User: A binder for this site on flavodoxin from Bacillota must cover greasy helix surfaces, satisfy exposed backbone and accommodate lysines and arginines around the rim. Which side chains suit that mixture?

Target: MSETIILYSSRYGAARQYAHMAAEELGRGARDVKDVRSAASGDIMKADCIILCGGIYAGGLSGVSWMRKNSAALAGKKVVLFAVGASPWDEKAVEQLRERNLKGLPGNVVLFYGRGAWDESAMSFKDRTLCRMLQKAVAKKDPASCEPWETALLEASGRSCSWIDKKYLEPVYEYLATP

Starting minibinder: SIEKFKEMLKEIAKAFDENDEEKFLSLVAEFDEEYKKEKDPEIQEEAMDMLQKLLLKLGLIKVIQN

Structure prediction before any mutation:
């Protein structure tokens, strides 16, 4: 039976929730990347599969820096980067996420996407400031020229929403089951 | 002056290109603080317009949050 290590890097909790869902499904535990003392030894080095659930925040995908720092421990494994963001699924946007975040990572890292949550009242001051600036910028655009994520950003303004769903993890499980 | 804001925008773009989330967010917050201090309304408006255009160009919003 394959050993699977499940990690998360989460600012607001949605990626942590996905990690716990995967842990329950696979009969494992989930661990915050900041609590990993050494990826070069122990259970991470011995694992056949690694899942890291990371939240998407303005400026990047949480957990990518950990993967870059620990790239030697990822070699020879099935490695999943499960990106969690508030935007609805959009194939073009997810491919851009791959291009940006897989650059500089080992070639065996595969990225999947699941829709997370949105809660402006829970955001840090810096995150809220950025979100309001972006909402204003998008509001100036011709509505006919808005991409799906821009429309969703305006619609989410001032709201609390959750789209977390176990279905987004199904492709991950299918991938891990392959030879 | 407007040149101060232009220099701050270069640092913001650099942090984004480096995928340095903590630095990027800190620089945007710093820009906002300087924006609030600016007393010339024309400079203040231009500074915010430049930041908004940069953020849209960077495409951050496509997958923002959580």
């Amino acid at each position: 039976m394959s050993e699977t290590i499940i990690l998360y890097s989460s600012r607001y909790g949605a990626a942590r929730q996905y990690a716990h869902m995967a842990a329950e499904e696979l009969g494992r535990g989930a661990r915050d990347v900041k609590d990993v003392r050494s990826a070069a030894s122990g259970d991470i080095m011995k694992a056949d599969c690694i899942i890291l659930c990371g939240g998407i925040y303005a400026g990047g995908l949480s957990g990518v820096s950990w993967m870059r720092k620990n790239s030697a421990a990822l070699a020879g494994k099935k490695v999943v980067l499960f990106a969690v963001g508030a935007s609805p699924w959009d194939e073009k946007a997810v491919e851009q996420l791959r291009e940006r975040n897989l650059k500089g990572l080992p070639g065996n890292v595969v990225l999947f996407y699941g829709r997370g949550a949105w809660d402006e009242s829970a955001m840090s001051f810096k995150d809220r400031t950025l979100c309001r600036m972006l909402q204003k910028a998008v509001a100036k655009k011709d509505p006919a020229s808005c991409e799906p994520w821009e429309t969703a950003l305006l619609e989410a303004s001032g709201r609390s929403c959750s789209w977390i769903d176990k279905k987004y993890l199904e492709p991950v499980y299918e991938y891990l089951a392959t030879p | 002056s407007i040149e101060k804001f232009k220099e701050m925008l270069k640092e913001i773009a650099k942090a984004f290109d480096e995928n340095d989330e903590e630095k990027f967010l800190s620089l945007v917050a710093e820009f906002d603080e300087e924006y609030k201090k600016e007393k010339d309304p024309e400079i203040q408006e231009e500074a915010m317009d430049m930041l908004q255009k940069l953020l849209l160009k960077l495409g951050l919003i496509k997958v923002i949050q959580n």

Model: Each step tests a binder replacement against the reference, the best design so far. All structures and binding effects here are predictions, not experimental results.

User: In helix 2, L25 rests against target L130. What does L25→V do?

Model: The modelled interface improves, and V25 enters the reference. It touches target Y57 and K126, while binder E22 gains a salt bridge to target R11. A compact side chain may seat this helix better.

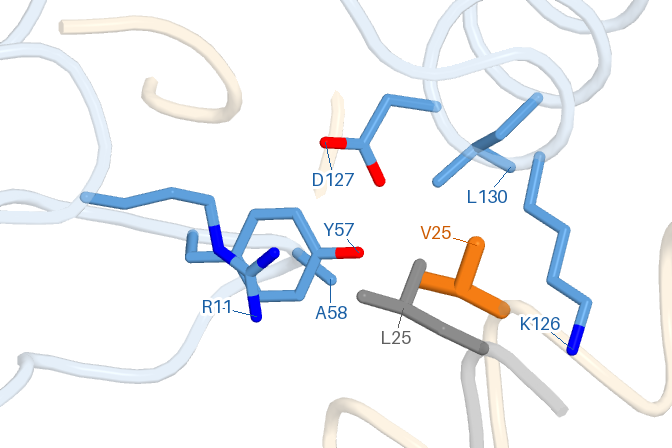
L25→V near target Y57, K126 and L130, with the old side chain gray, the new orange and target residues blue. Here and below, any dashes link polar atoms that lie close in one sampled model; the text goes by what most predictions agree on, which may be fewer bonds.

User: I61, in the tail, touches target L134 and W149. What about I61→P?

Model: The ranking is essentially unchanged, so I61 stays. Proline loses L134 but keeps W149, which may suffice in this arrangement of the tail.

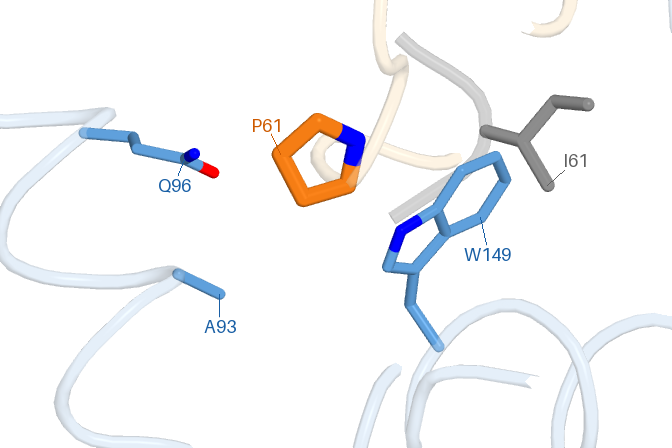
I61→P near target A93, Q96 and W149, with the old binder overlaid on the new pose.

User: L51 in helix 3 lies against target M133. How does L51→A fare?

Model: It ranks higher and is kept. Alanine only grazes M133, but binder V28 now reaches that methionine. Removing bulk may let neighbouring side chains settle more closely.

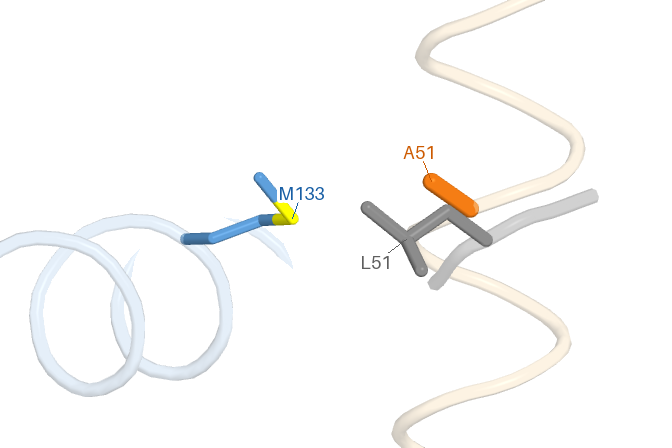
L51→A beside target M133.

User: E22 in helix 2 pairs with target R11. What follows from E22→V?

Model: It is predicted to destabilize the complex greatly, and E22 stays. No reliable binding arrangement emerges. The charge is gone, but valine's branched shape may also suit this helical position poorly.

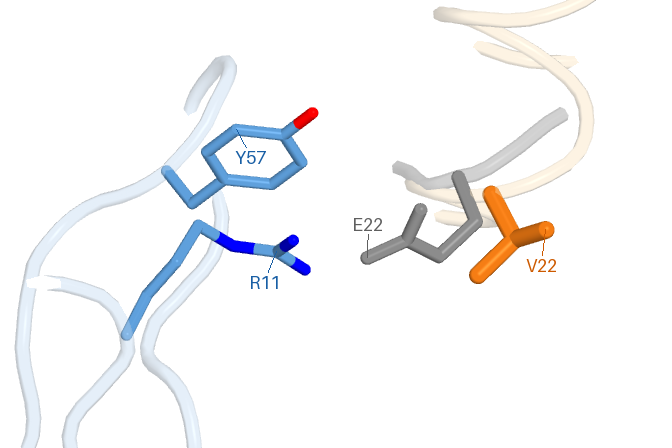
E22→V overlaid on the earlier pose, near target R11 and Y57.

User: Tail residue Q65 lightly brushes target residues including I56, A86 and W118. And Q65→K?

Model: That ranks far lower and is dropped. The binder cannot be placed with confidence. Perhaps a positive charge is poorly tolerated where a neutral amide approaches the target's backbone.

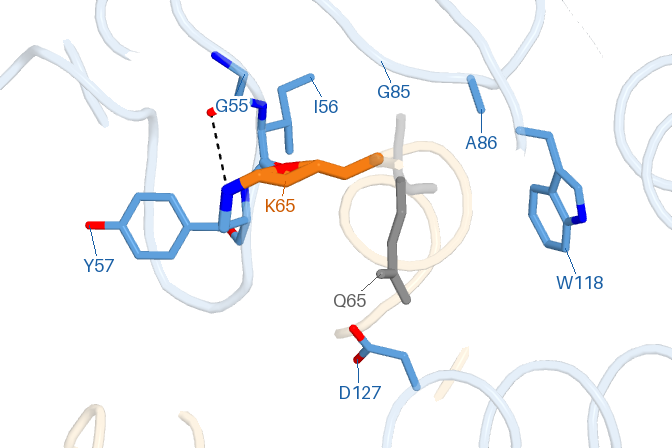
Q65→K near target I56, G85, A86 and W118.

User: V25 sits against target Y57 and K126. What happens with V25→G?

Model: The modelled interface deteriorates, so valine remains. Glycine hardly reaches either residue, and binder E21 trades contacts with target A58 and G60 for a salt bridge to R11. Lost packing and a more flexible helix probably both contribute.

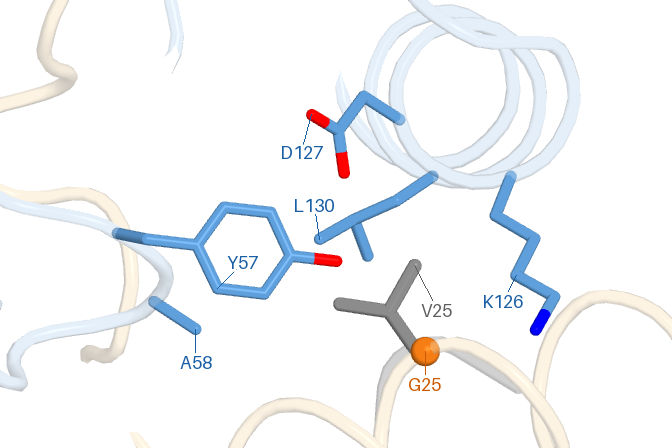
V25→G near target Y57 and K126.

User: Q52 in helix 3 touches target A137 and hydrogen-bonds to K140. What about Q52→F?

Model: Strong destabilization is predicted, with no dependable pose, and Q52 stays. Phenylalanine cannot make that hydrogen bond, and its ring may crowd the target helix.

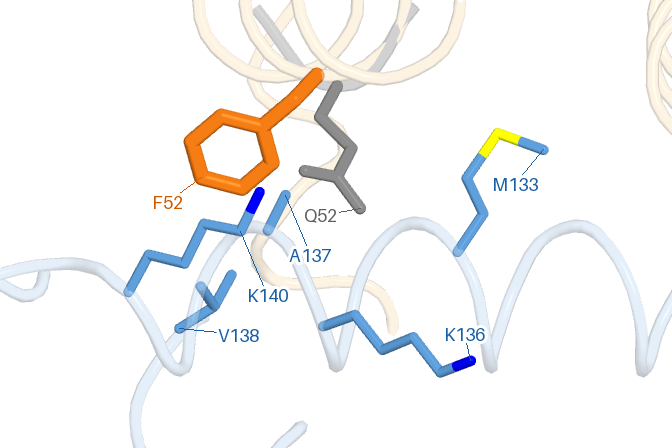
Q52→F overlaid on the earlier pose, near target A137 and K140.

User: L56, on the same helix, contacts target A137 and K141. How does L56→Y compare?

Model: It falls far below the reference and is discarded. Its placement is too uncertain to read contacts from, but tyrosine may be too large for the space leucine fills.

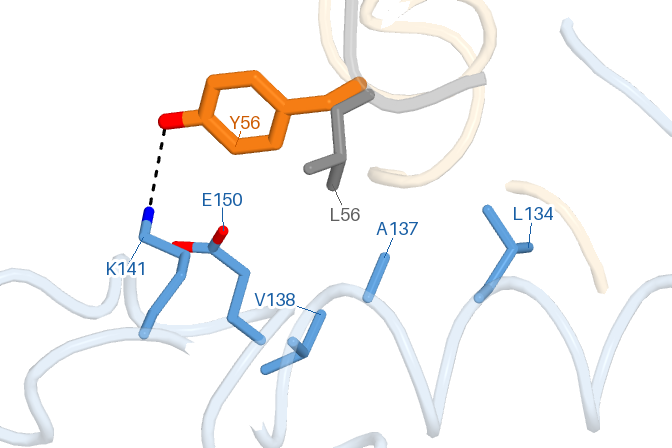
L56→Y near target A137, V138 and K141.

User: F16 in helix 1 leans on target R100 and hydrogen-bonds to it through the backbone. And F16→Y?

Model: The modelled interface holds level, and F16 is retained. Tyrosine preserves both interactions, so its hydroxyl seems to add little.

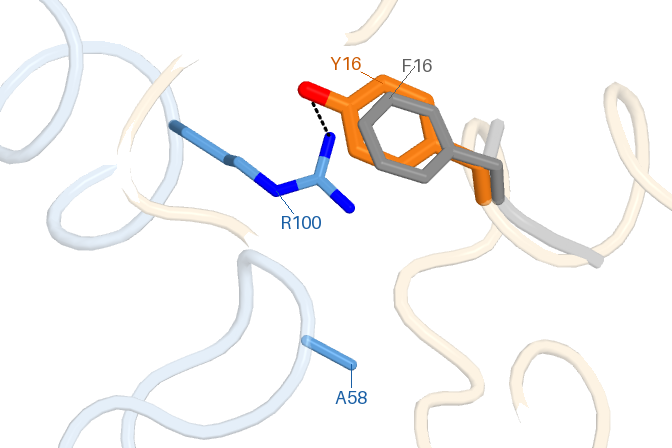
F16→Y near target A58 and R100.

User: K62 in the tail only skims target A58 and G59. What does K62→G do?

Model: This replacement is predicted to stabilize the complex and joins the reference. Glycine lies loosely near target I56, A86, S87 and W149, while binder L60 gains contact with target L134. Its backbone freedom may help the tail fit.

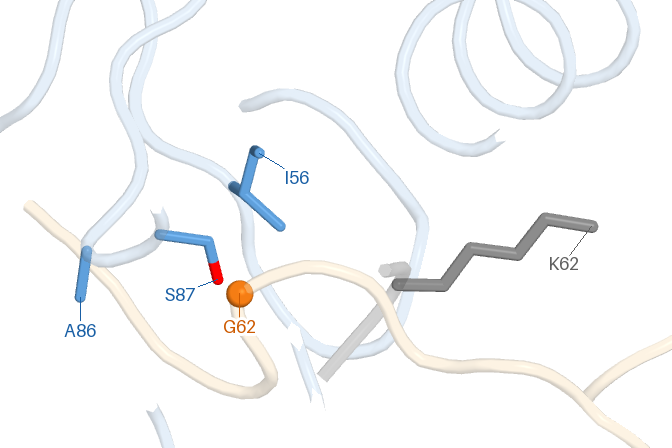
K62→G near target I56, A86 and S87, with the old binder overlaid on the new pose.

User: E21 in helix 2 touches target Y57, A58 and G60. What about E21→A?

Model: It ranks about the same, leaving E21 in place. Alanine keeps only Y57. Added packing of binder N19 against target R100, and binder L55 against target L134, may compensate.

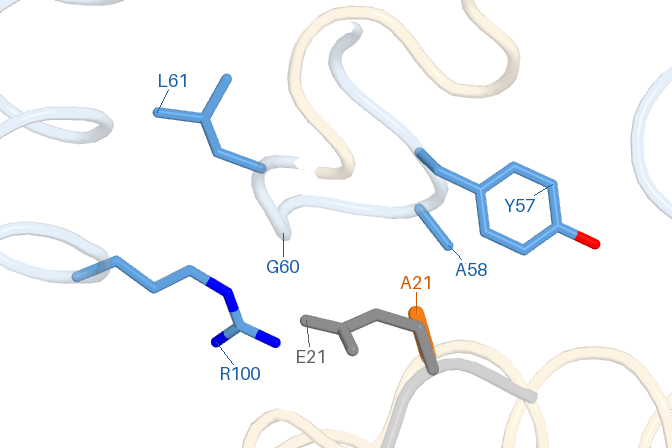
E21→A near target Y57, A58 and G60.

User: D32, further along helix 2, meets target T129 and M133. How does D32→L fare?

Model: The modelled interface deteriorates sharply, so aspartate stays. No trustworthy pose results, and the earlier contacts do not explain why leucine does so poorly.

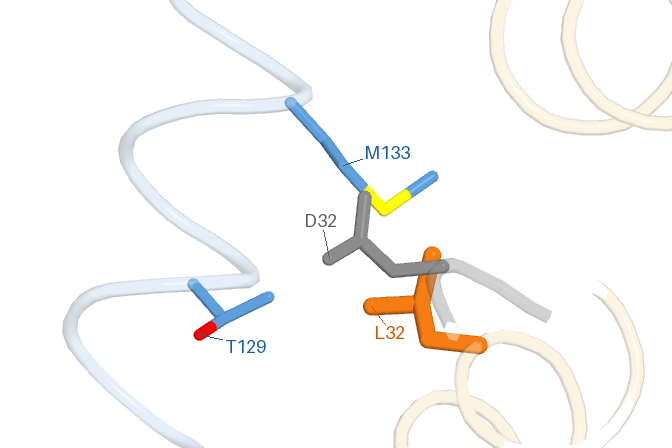
D32→L near target T129 and M133.

User: Back at V25, against target Y57 and K126, what follows from V25→M?

Model: It ranks much lower and is not kept. Methionine reaches target K126, D127 and L130 but leaves Y57, and binder E21 loses target A58 and G60. The longer side chain may shift helix 2 away from that patch.

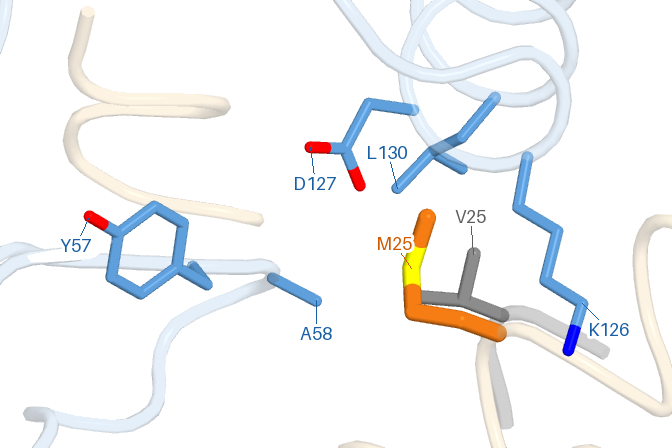
V25→M near target Y57, K126, D127 and L130.

User: Tail residue I64 nestles against target Y57, D127 and C131. And I64→H?

Model: This step is predicted to destabilize the complex, so I64 remains. Histidine contacts target W118 instead, and binder Q65 loses its packing against target I56. The more polar ring probably fits isoleucine's niche poorly.

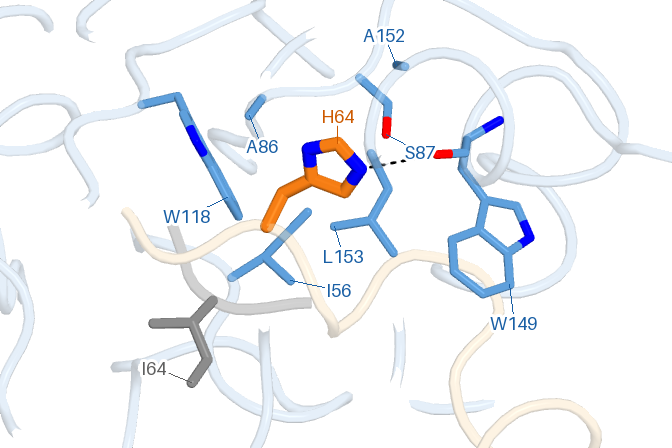
I64→H near target I56, A86 and W118.

User: E22 still forms its salt bridge with target R11. What does E22→L do?

Model: Predicted stability barely moves, and E22 stays. Leucine lies against target Y57, apparently offsetting the lost bridge. It also favors helices more than valine does, which may explain their different outcomes, although the reference has changed between them.

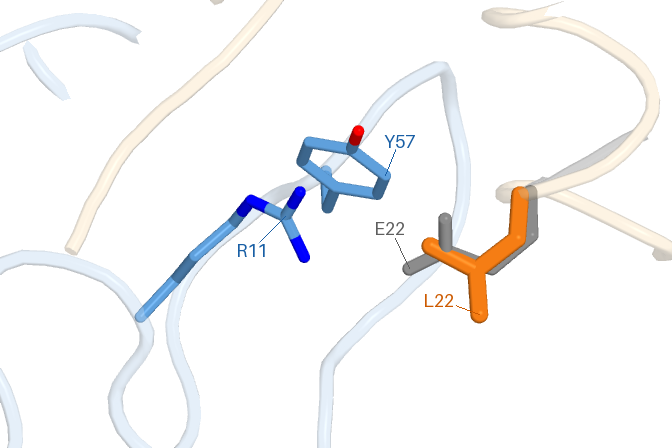
E22→L near target R11 and Y57.

User: With G62 beside it, I61 now touches target A93, L97 and W149. How does I61→P fare here?

Model: It ranks far lower, has no reliable pose and is dropped. The same replacement is neutral beside K62, so the rearranged tail may depend more on isoleucine's packing, or need a backbone shape that proline prevents.

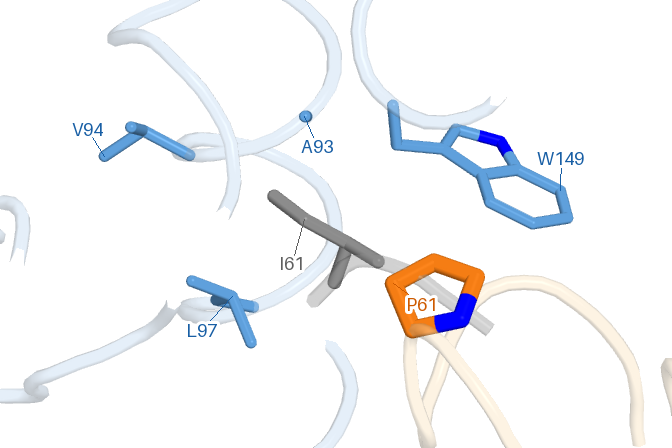
I61→P near target A93, L97 and W149.

User: Which design is best overall?

Model: The one carrying L25→V, L51→A and K62→G. It ranks far higher than the start, and its interface is confidently predicted.

Sequence: SIEKFKEMLKEIAKAFDENDEEKFVSLVAEFDEEYKKEKDPEIQEEAMDMAQKLLLKLGLIGVIQN

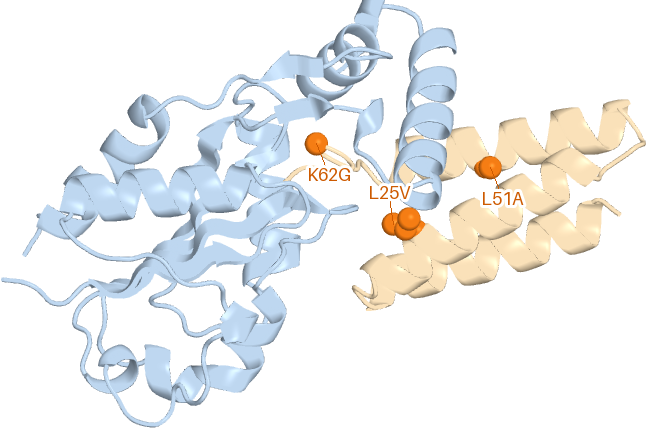
The final complex, with the target pale blue, the binder pale orange and side chains differing from the start as orange spheres.

User: What does this target want from a binder?

Model: The predictions favor a hydrophobic helical face, with binder F24, V28, L55 and L56 covering the target helix from L130 to V138. Beside it, they prefer polar D32 and Q52, the latter hydrogen-bonded to target K140. Binder position 25 does best with compact valine against target Y57 and K126, and position 51 with small alanine. Position 22 accepts glutamate facing target R11 or leucine against target Y57.

In the tail, they favor aliphatic I61 and I64, flexible G62 and neutral Q65, with the V63 and Q65 backbones hydrogen-bonded to target A58 and I56.

They disfavor the tested aromatics at binder positions 52 and 56, glycine or methionine at 25, valine at 22, leucine at 32, histidine at 64, lysine at 65, and proline at 61 once glycine follows it.